# Substitutions in a nanobody modelled against a Roseitalea DUF2285 protein

The starting design is a 119-residue nanobody (VHH) modelled against a largely helical face of a DUF2285 domain-containing protein from Roseitalea, possibly one domain of it. All structures and outcomes here come from prediction, and none has been measured in an assay.

Target: MRAYRDLAPTDEMLTGYDRRCFKLYIMLIDADDAGVPWDDSYPHLFDEPIGAHRQQAERRHRSHLHRARWMTAAGYRQLL

Starting design: EVQLLESGGGLVQPGGSLRLSCAASGRTDDIFLMAWFRQAPGKERELVSEIIRNRNIKYADSVKGRFTISRDNSKNTLYLQMNSLKPEDTAVYYCNAVVFEDLSLYEYWGQGTLVTVSS

Predicted starting complex, target first:
């Protein structure tokens, strides 16, 4: 799996990175809505063990989940 | 490809209820969202309600509290329960599905089902 950025975009416009992350964003939302703790889902979602960099993994997860929520609430309209 | 077939429209008195159905067939695994739109005579098509995957639901202000959208994933069927109908709800109601594929979103539309609310 391709490496993910440390932080998801915060741009007002949906980016090329967001397009490539679309399925990740959906899976993040599905897991969060199901009540799965971030550290249980992270290795599968990001195809990366948490390892010694737990703080960075948590930041990456939180940032991408925040972006995913924006994408499903509003941002997807820019792809239409 | 996704095909959408609406049913359940008809004539109903003010205050009545109808339940619309939209059966989705074809490549339905990648449906990102489904929605109901409506178009009244002489008006622009407008969003009535949409549902995104895990129950991210939106309603137009004019239908909140009266309409309920739901989706049965096992049957690939979208529903719109319409209660307390008003003459202003008279319109052709369209089912819409959006699929994410190849880094893009593709829209599919049904042919529509007529809802008439009149005395």

Numbering is sequential along each chain. The binder's Phe32 and Leu33 (CDR1), Ile52 (CDR2), and Phe100 and Leu105 (CDR3) together cover a mostly nonpolar target patch around Phe22, Ile26, Thr72, Tyr76, Leu79 and Leu80. Polar contacts surround it, including a salt bridge from binder Arg53 to target Asp30. Each mutant is made from, and compared with, the best design so far, called the current lead.

## 1. Position 32, asparagine

With asparagine in place of the binder's Phe32, the mutant ranks worse than the starting design. The phenylalanine packs against target Phe22, Ile26, Thr72 and Tyr76, whereas the mutant has no reliable pose. A small polar amide probably cannot fill this hydrophobic site.

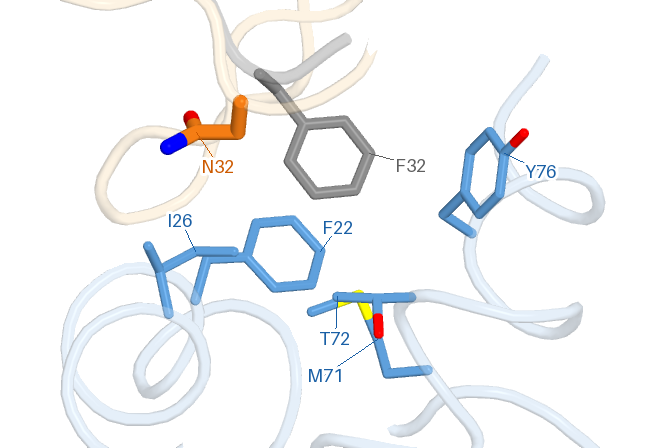
Asparagine (new, orange) in place of Phe32 (old, gray), with target Phe22, Ile26, Thr72 and Tyr76 in blue. The close-ups each come from a single predicted structure, whose polar contacts are dashed; the text counts only contacts that most of the models share.

## 2. Position 104, glycine

Glycine in place of Ser104 in CDR3 scores below the current lead. The serine only grazes target Arg19, so its contacts do not explain why the mutant's placement becomes uncertain. Glycine may loosen the loop that positions the binder's Leu103 and Leu105.

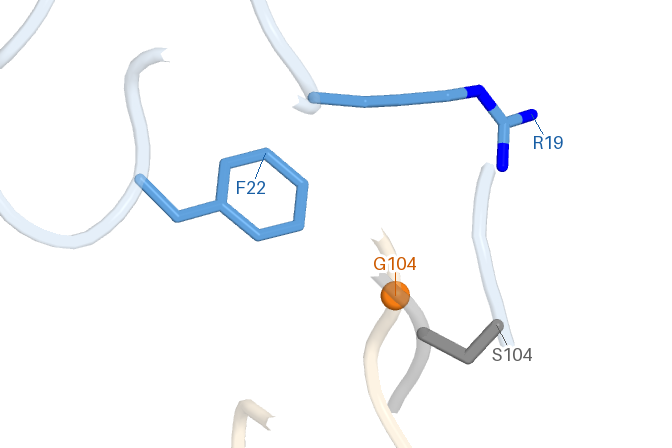
Glycine in place of Ser104, with target Arg19 and Phe22.

## 3. Position 32, arginine

Arginine in place of the binder's Phe32 ranks worse. No dependable pose emerges to replace the ring's packing on target Phe22, Ile26, Thr72 and Tyr76. Arginine is large, but burying its charge among these uncharged residues is likely to be costly.

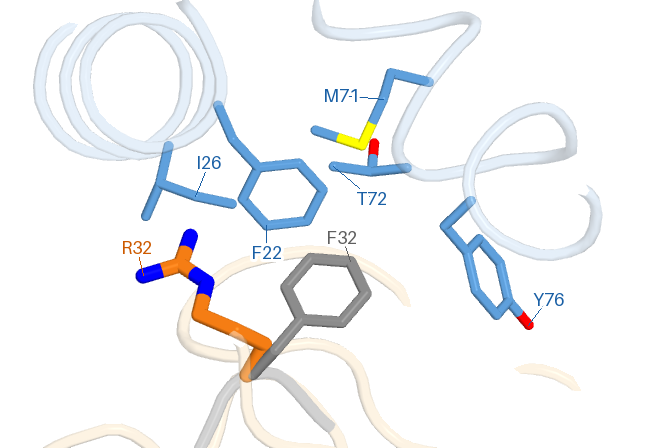
Arginine in place of Phe32, laid onto the earlier design's pose, with target Phe22, Ile26, Thr72 and Tyr76.

## 4. Position 107, aspartate

Aspartate in place of Glu107 in CDR3 leaves the ranking about level, and is not kept. Glutamate rests against target Leu80, which the shorter acid hardly reaches, while binder Leu103 gains packing on target Arg19. Either these changes offset each other or neither matters much.

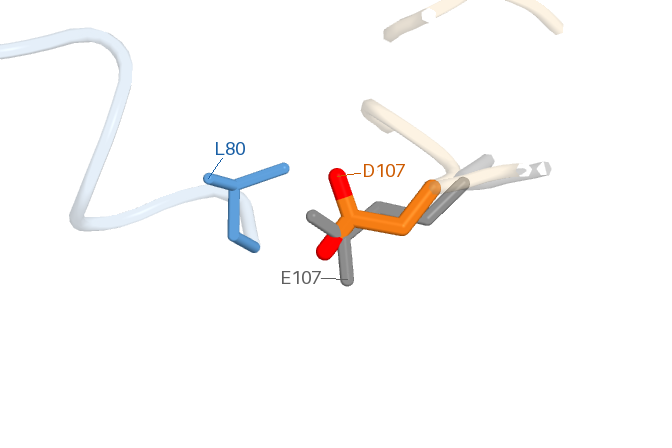
Aspartate in place of Glu107, with target Leu80.

## 5. Position 105, tryptophan

The mutant with tryptophan in place of the binder's Leu105 scores below the current lead. Leucine nestles among target Phe22, Tyr76, Leu79 and Leu80, but with tryptophan the complex cannot be modelled confidently. The rigid indole is probably too bulky for a space that leucine already fills.

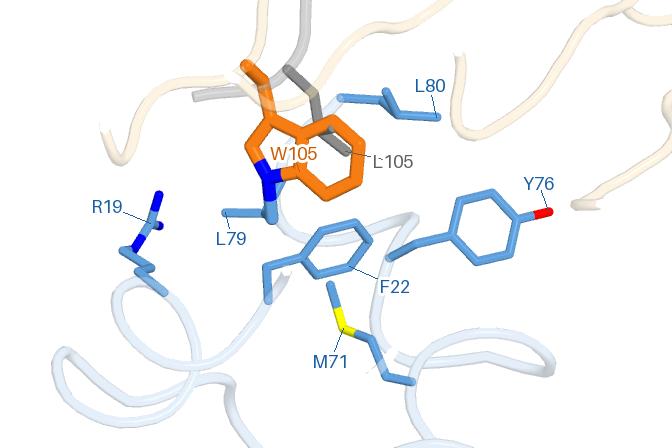
Tryptophan in place of Leu105, with target Phe22, Tyr76, Leu79 and Leu80.

## 6. Position 107, isoleucine

Isoleucine in place of the binder's Glu107 ranks much the same, so the current lead stands. The contact with target Leu80 disappears, and no lasting one replaces it. As both a shorter acid and a hydrophobic residue are tolerated, this position appears to contribute little.

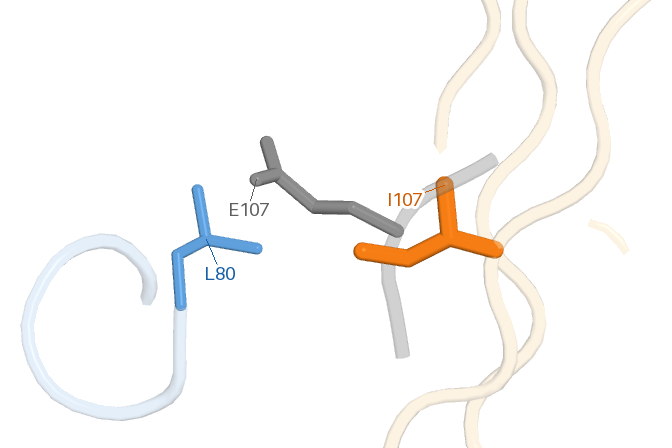
Isoleucine in place of Glu107, with target Leu80.

## 7. Position 32, tyrosine

Tyrosine in place of the binder's Phe32 also ranks worse. It adds only a hydroxyl to the ring that lies against target Phe22, Ile26, Thr72 and Tyr76, yet the pose becomes unreliable. Together with asparagine and arginine, this suggests a snug site that disfavors polar groups.

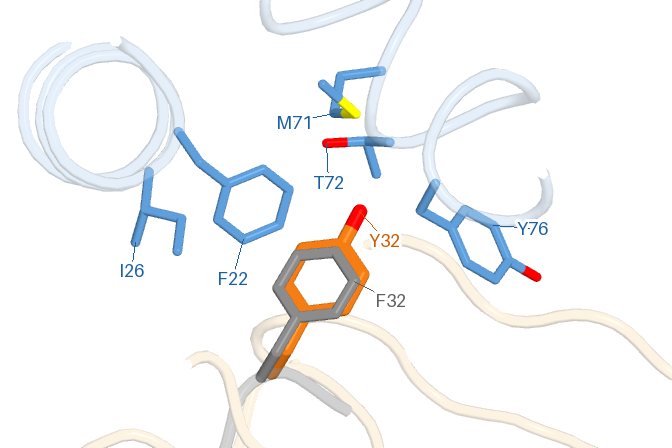
Tyrosine in place of Phe32, with target Phe22, Ile26, Thr72 and Tyr76.

## 8. Position 56, tryptophan

Placing tryptophan in place of Asn56 in CDR2 drops the mutant below the current lead. Asparagine hydrogen-bonds to target Thr72, while the mutant finds no convincing orientation. The lost bond and the added bulk are both possible causes, and this mutant alone cannot separate them.

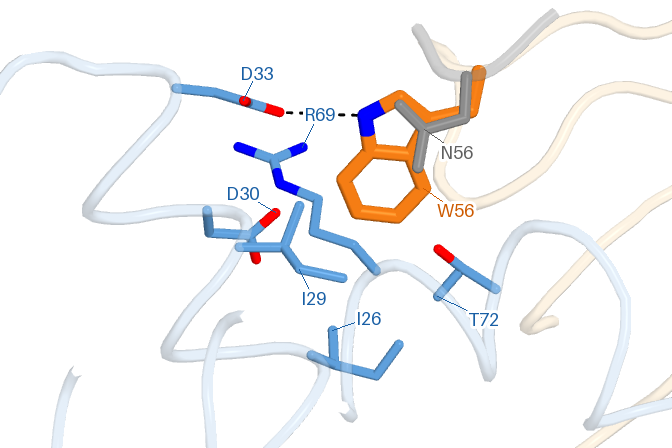
Tryptophan in place of Asn56, with target Ile26, Ile29, Asp30, Asp33 and Thr72.

## 9. Position 100, aspartate

Aspartate in place of the binder's Phe100 ranks worse. The ring packs on target Phe22 and Lys23, and without it the pose is uncertain. Although an acid could in principle pair with the lysine, a broad nonpolar surface seems to matter more here.

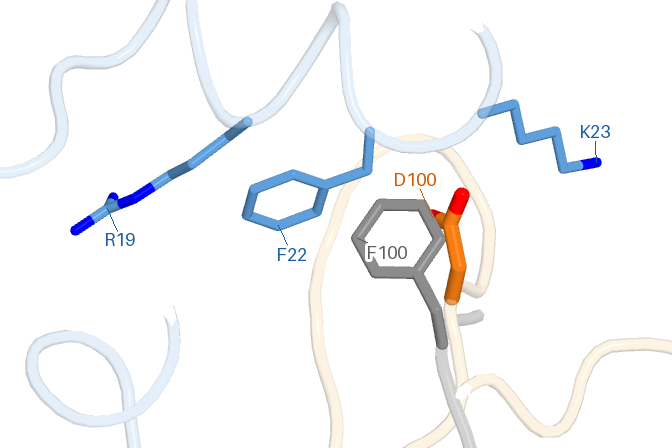
Aspartate in place of Phe100, with target Arg19, Phe22 and Lys23.

## 10. Position 98, leucine

Leucine in place of Val98 in CDR3 scores above the starting design, and this mutant becomes the current lead. Valine only brushes target Leu80, whereas the longer leucine packs on both Tyr76 and Leu80, plausibly filling a gap beside the hydrophobic patch.

Elsewhere, binder Asp30 gains a salt bridge to target Lys23, and binder Leu103 packs on target Arg19. Binder Lys58 loses its hydrogen bond to the backbone of target Ala73. The improvement may therefore reflect a wider resettling as well as local packing.

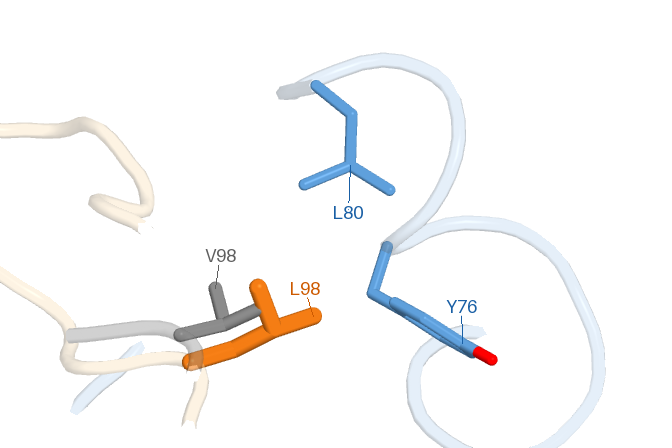
Leucine in place of Val98, with target Tyr76 and Leu80.

## 11. Position 100, proline

Proline in place of the binder's Phe100 ranks far worse than the Leu98 design. In that design the ring contacts target Phe22, Lys23 and Leu79, but the mutant has no trustworthy pose. Like aspartate, proline removes the aromatic surface, and it may also distort the CDR3 backbone.

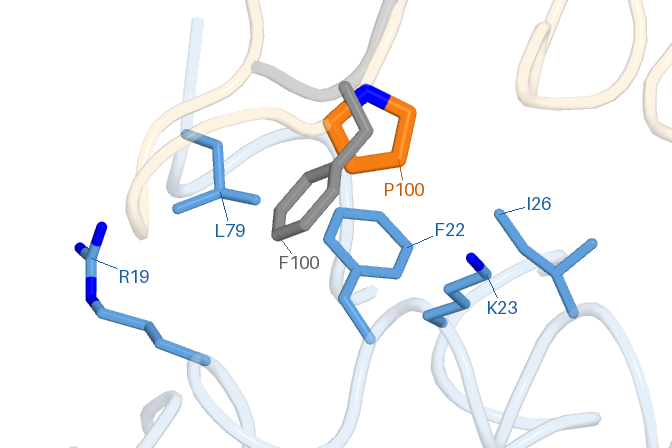
Proline in place of Phe100, with target Phe22, Lys23 and Leu79.

## 12. Position 33, valine

With valine in place of the binder's Leu33, the design scores below the current lead. Both side chains pack on target Tyr76. Binder Glu50 gains a salt bridge to target Arg77, while binder Leu103 loses its packing on target Arg19. These contacts give no clear explanation, though the shorter valine may fit less closely.

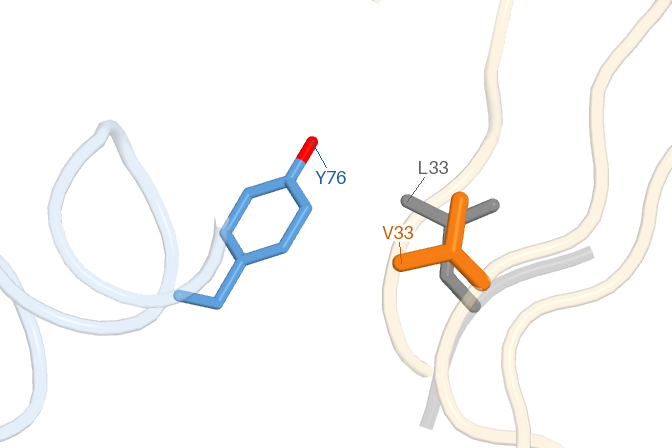
Valine in place of Leu33, with target Tyr76.

## 13. Position 56, leucine

Leucine in place of the binder's Asn56 makes no appreciable difference to the ranking and is not adopted. In the current lead, asparagine only skims target Thr72, and leucine touches Thr72 and Ala73 just as lightly. The amide thus seems dispensable here, which points to bulk as the likelier problem with tryptophan.

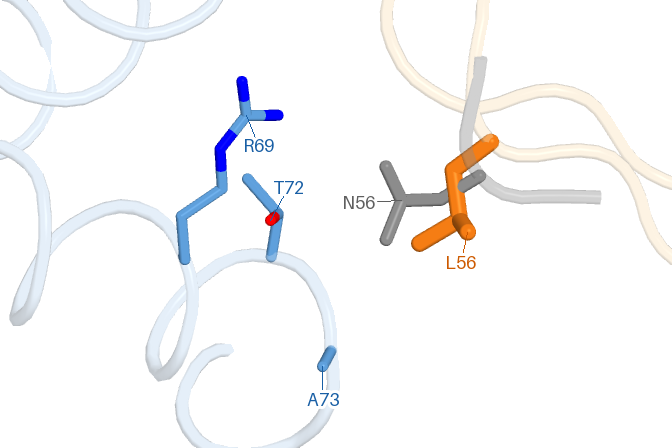
Leucine in place of Asn56, with target Thr72 and Ala73.

## 14. Position 52, histidine

Histidine in place of the binder's Ile52 falls far below the current lead. Isoleucine lies against target Thr72 and Tyr76, and the mutant cannot be positioned with confidence. A flat, polar imidazole is probably a poor match for a site occupied by a branched hydrocarbon.

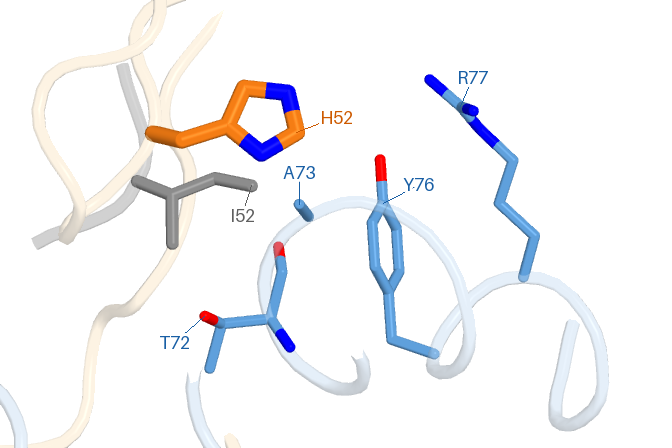
Histidine in place of Ile52, with target Thr72, Ala73, Tyr76 and Arg77.

## 15. Position 53, aspartate

The mutant carrying aspartate in place of the binder's Arg53 ranks far worse. Arginine packs on target Ile26 and forms a salt bridge with target Asp30. Aspartate does neither and sits near the like charge of target Asp33, while binder Leu105 loses contact with target Phe22. Trading attraction for repulsion at this acidic edge is a likely cause.

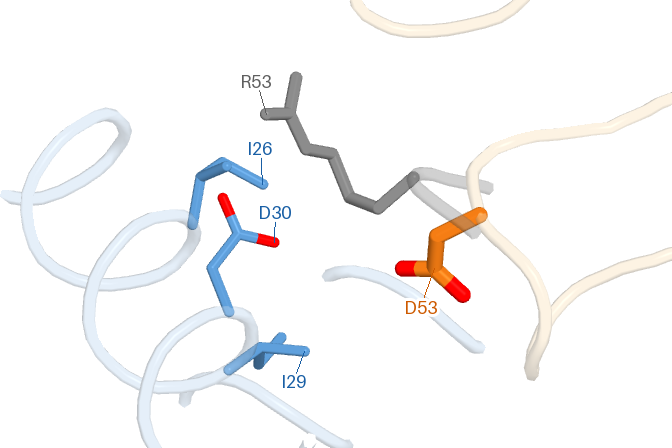
Aspartate in place of Arg53, with target Ile26, Ile29 and Asp30.

## 16. Position 54, arginine

Arginine in place of Asn54 in CDR2 ranks better and is carried forward. Asparagine has no consistent contact, whereas arginine lightly touches target Asp30, Asp33 and Ala34. Neighboring binder Arg55 loses its salt bridge to target Asp33, so direct contacts do not readily explain the gain. Extra positive charge near the two aspartates may help at longer range.

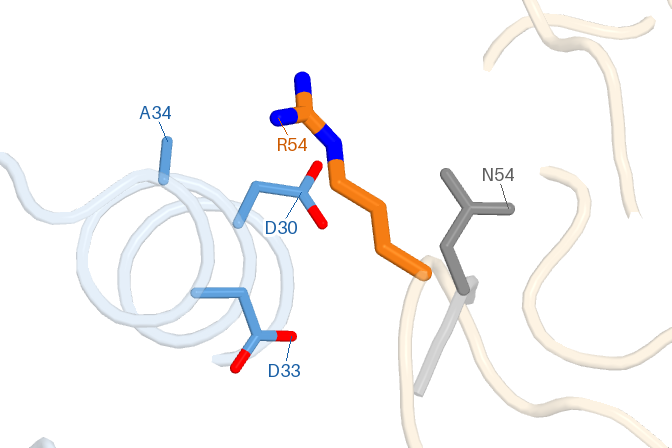
Arginine in place of Asn54, with target Asp30, Asp33 and Ala34.

## The final design

The best design carries leucine in place of Val98 and arginine in place of Asn54. It ranks far better than the starting design, although its interface is predicted with only moderate confidence.

Final design: EVQLLESGGGLVQPGGSLRLSCAASGRTDDIFLMAWFRQAPGKERELVSEIIRRRNIKYADSVKGRFTISRDNSKNTLYLQMNSLKPEDTAVYYCNALVFEDLSLYEYWGQGTLVTVSS

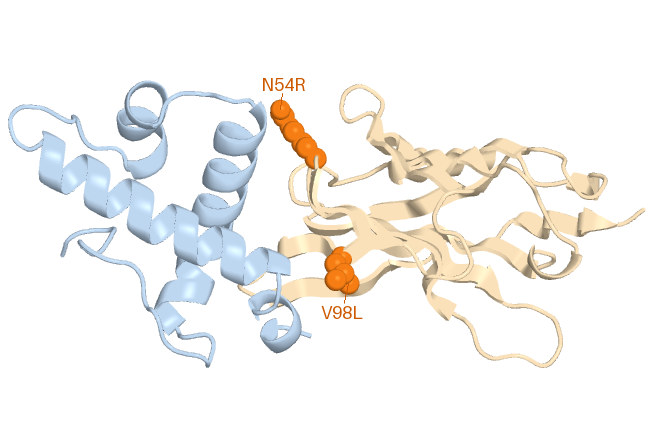
The whole final complex, with the target in pale blue, the binder in pale orange and the Arg54 and Leu98 side chains as orange spheres.

## What the predictions favor

The predictions favor closely fitted nonpolar side chains over the target patch around Phe22, Ile26, Tyr76, Leu79 and Leu80. On the binder, that means phenylalanine at 32 and 100, isoleucine at 52, and leucine at 33, 98 and 105. Positive charge is favored toward target Asp30 and Asp33, with binder Arg53 forming a salt bridge and Arg54 lying nearby.

The modelled results argue against polar groups at binder positions 32, 52 and 100, even a single hydroxyl at 32. They also disfavor tryptophan at 56 or 105, the shorter valine at 33, glycine at 104, proline at 100 and an acid at 53. Position 107 accepts either substitution tried, and position 56 accepts leucine, but neither gains from the change.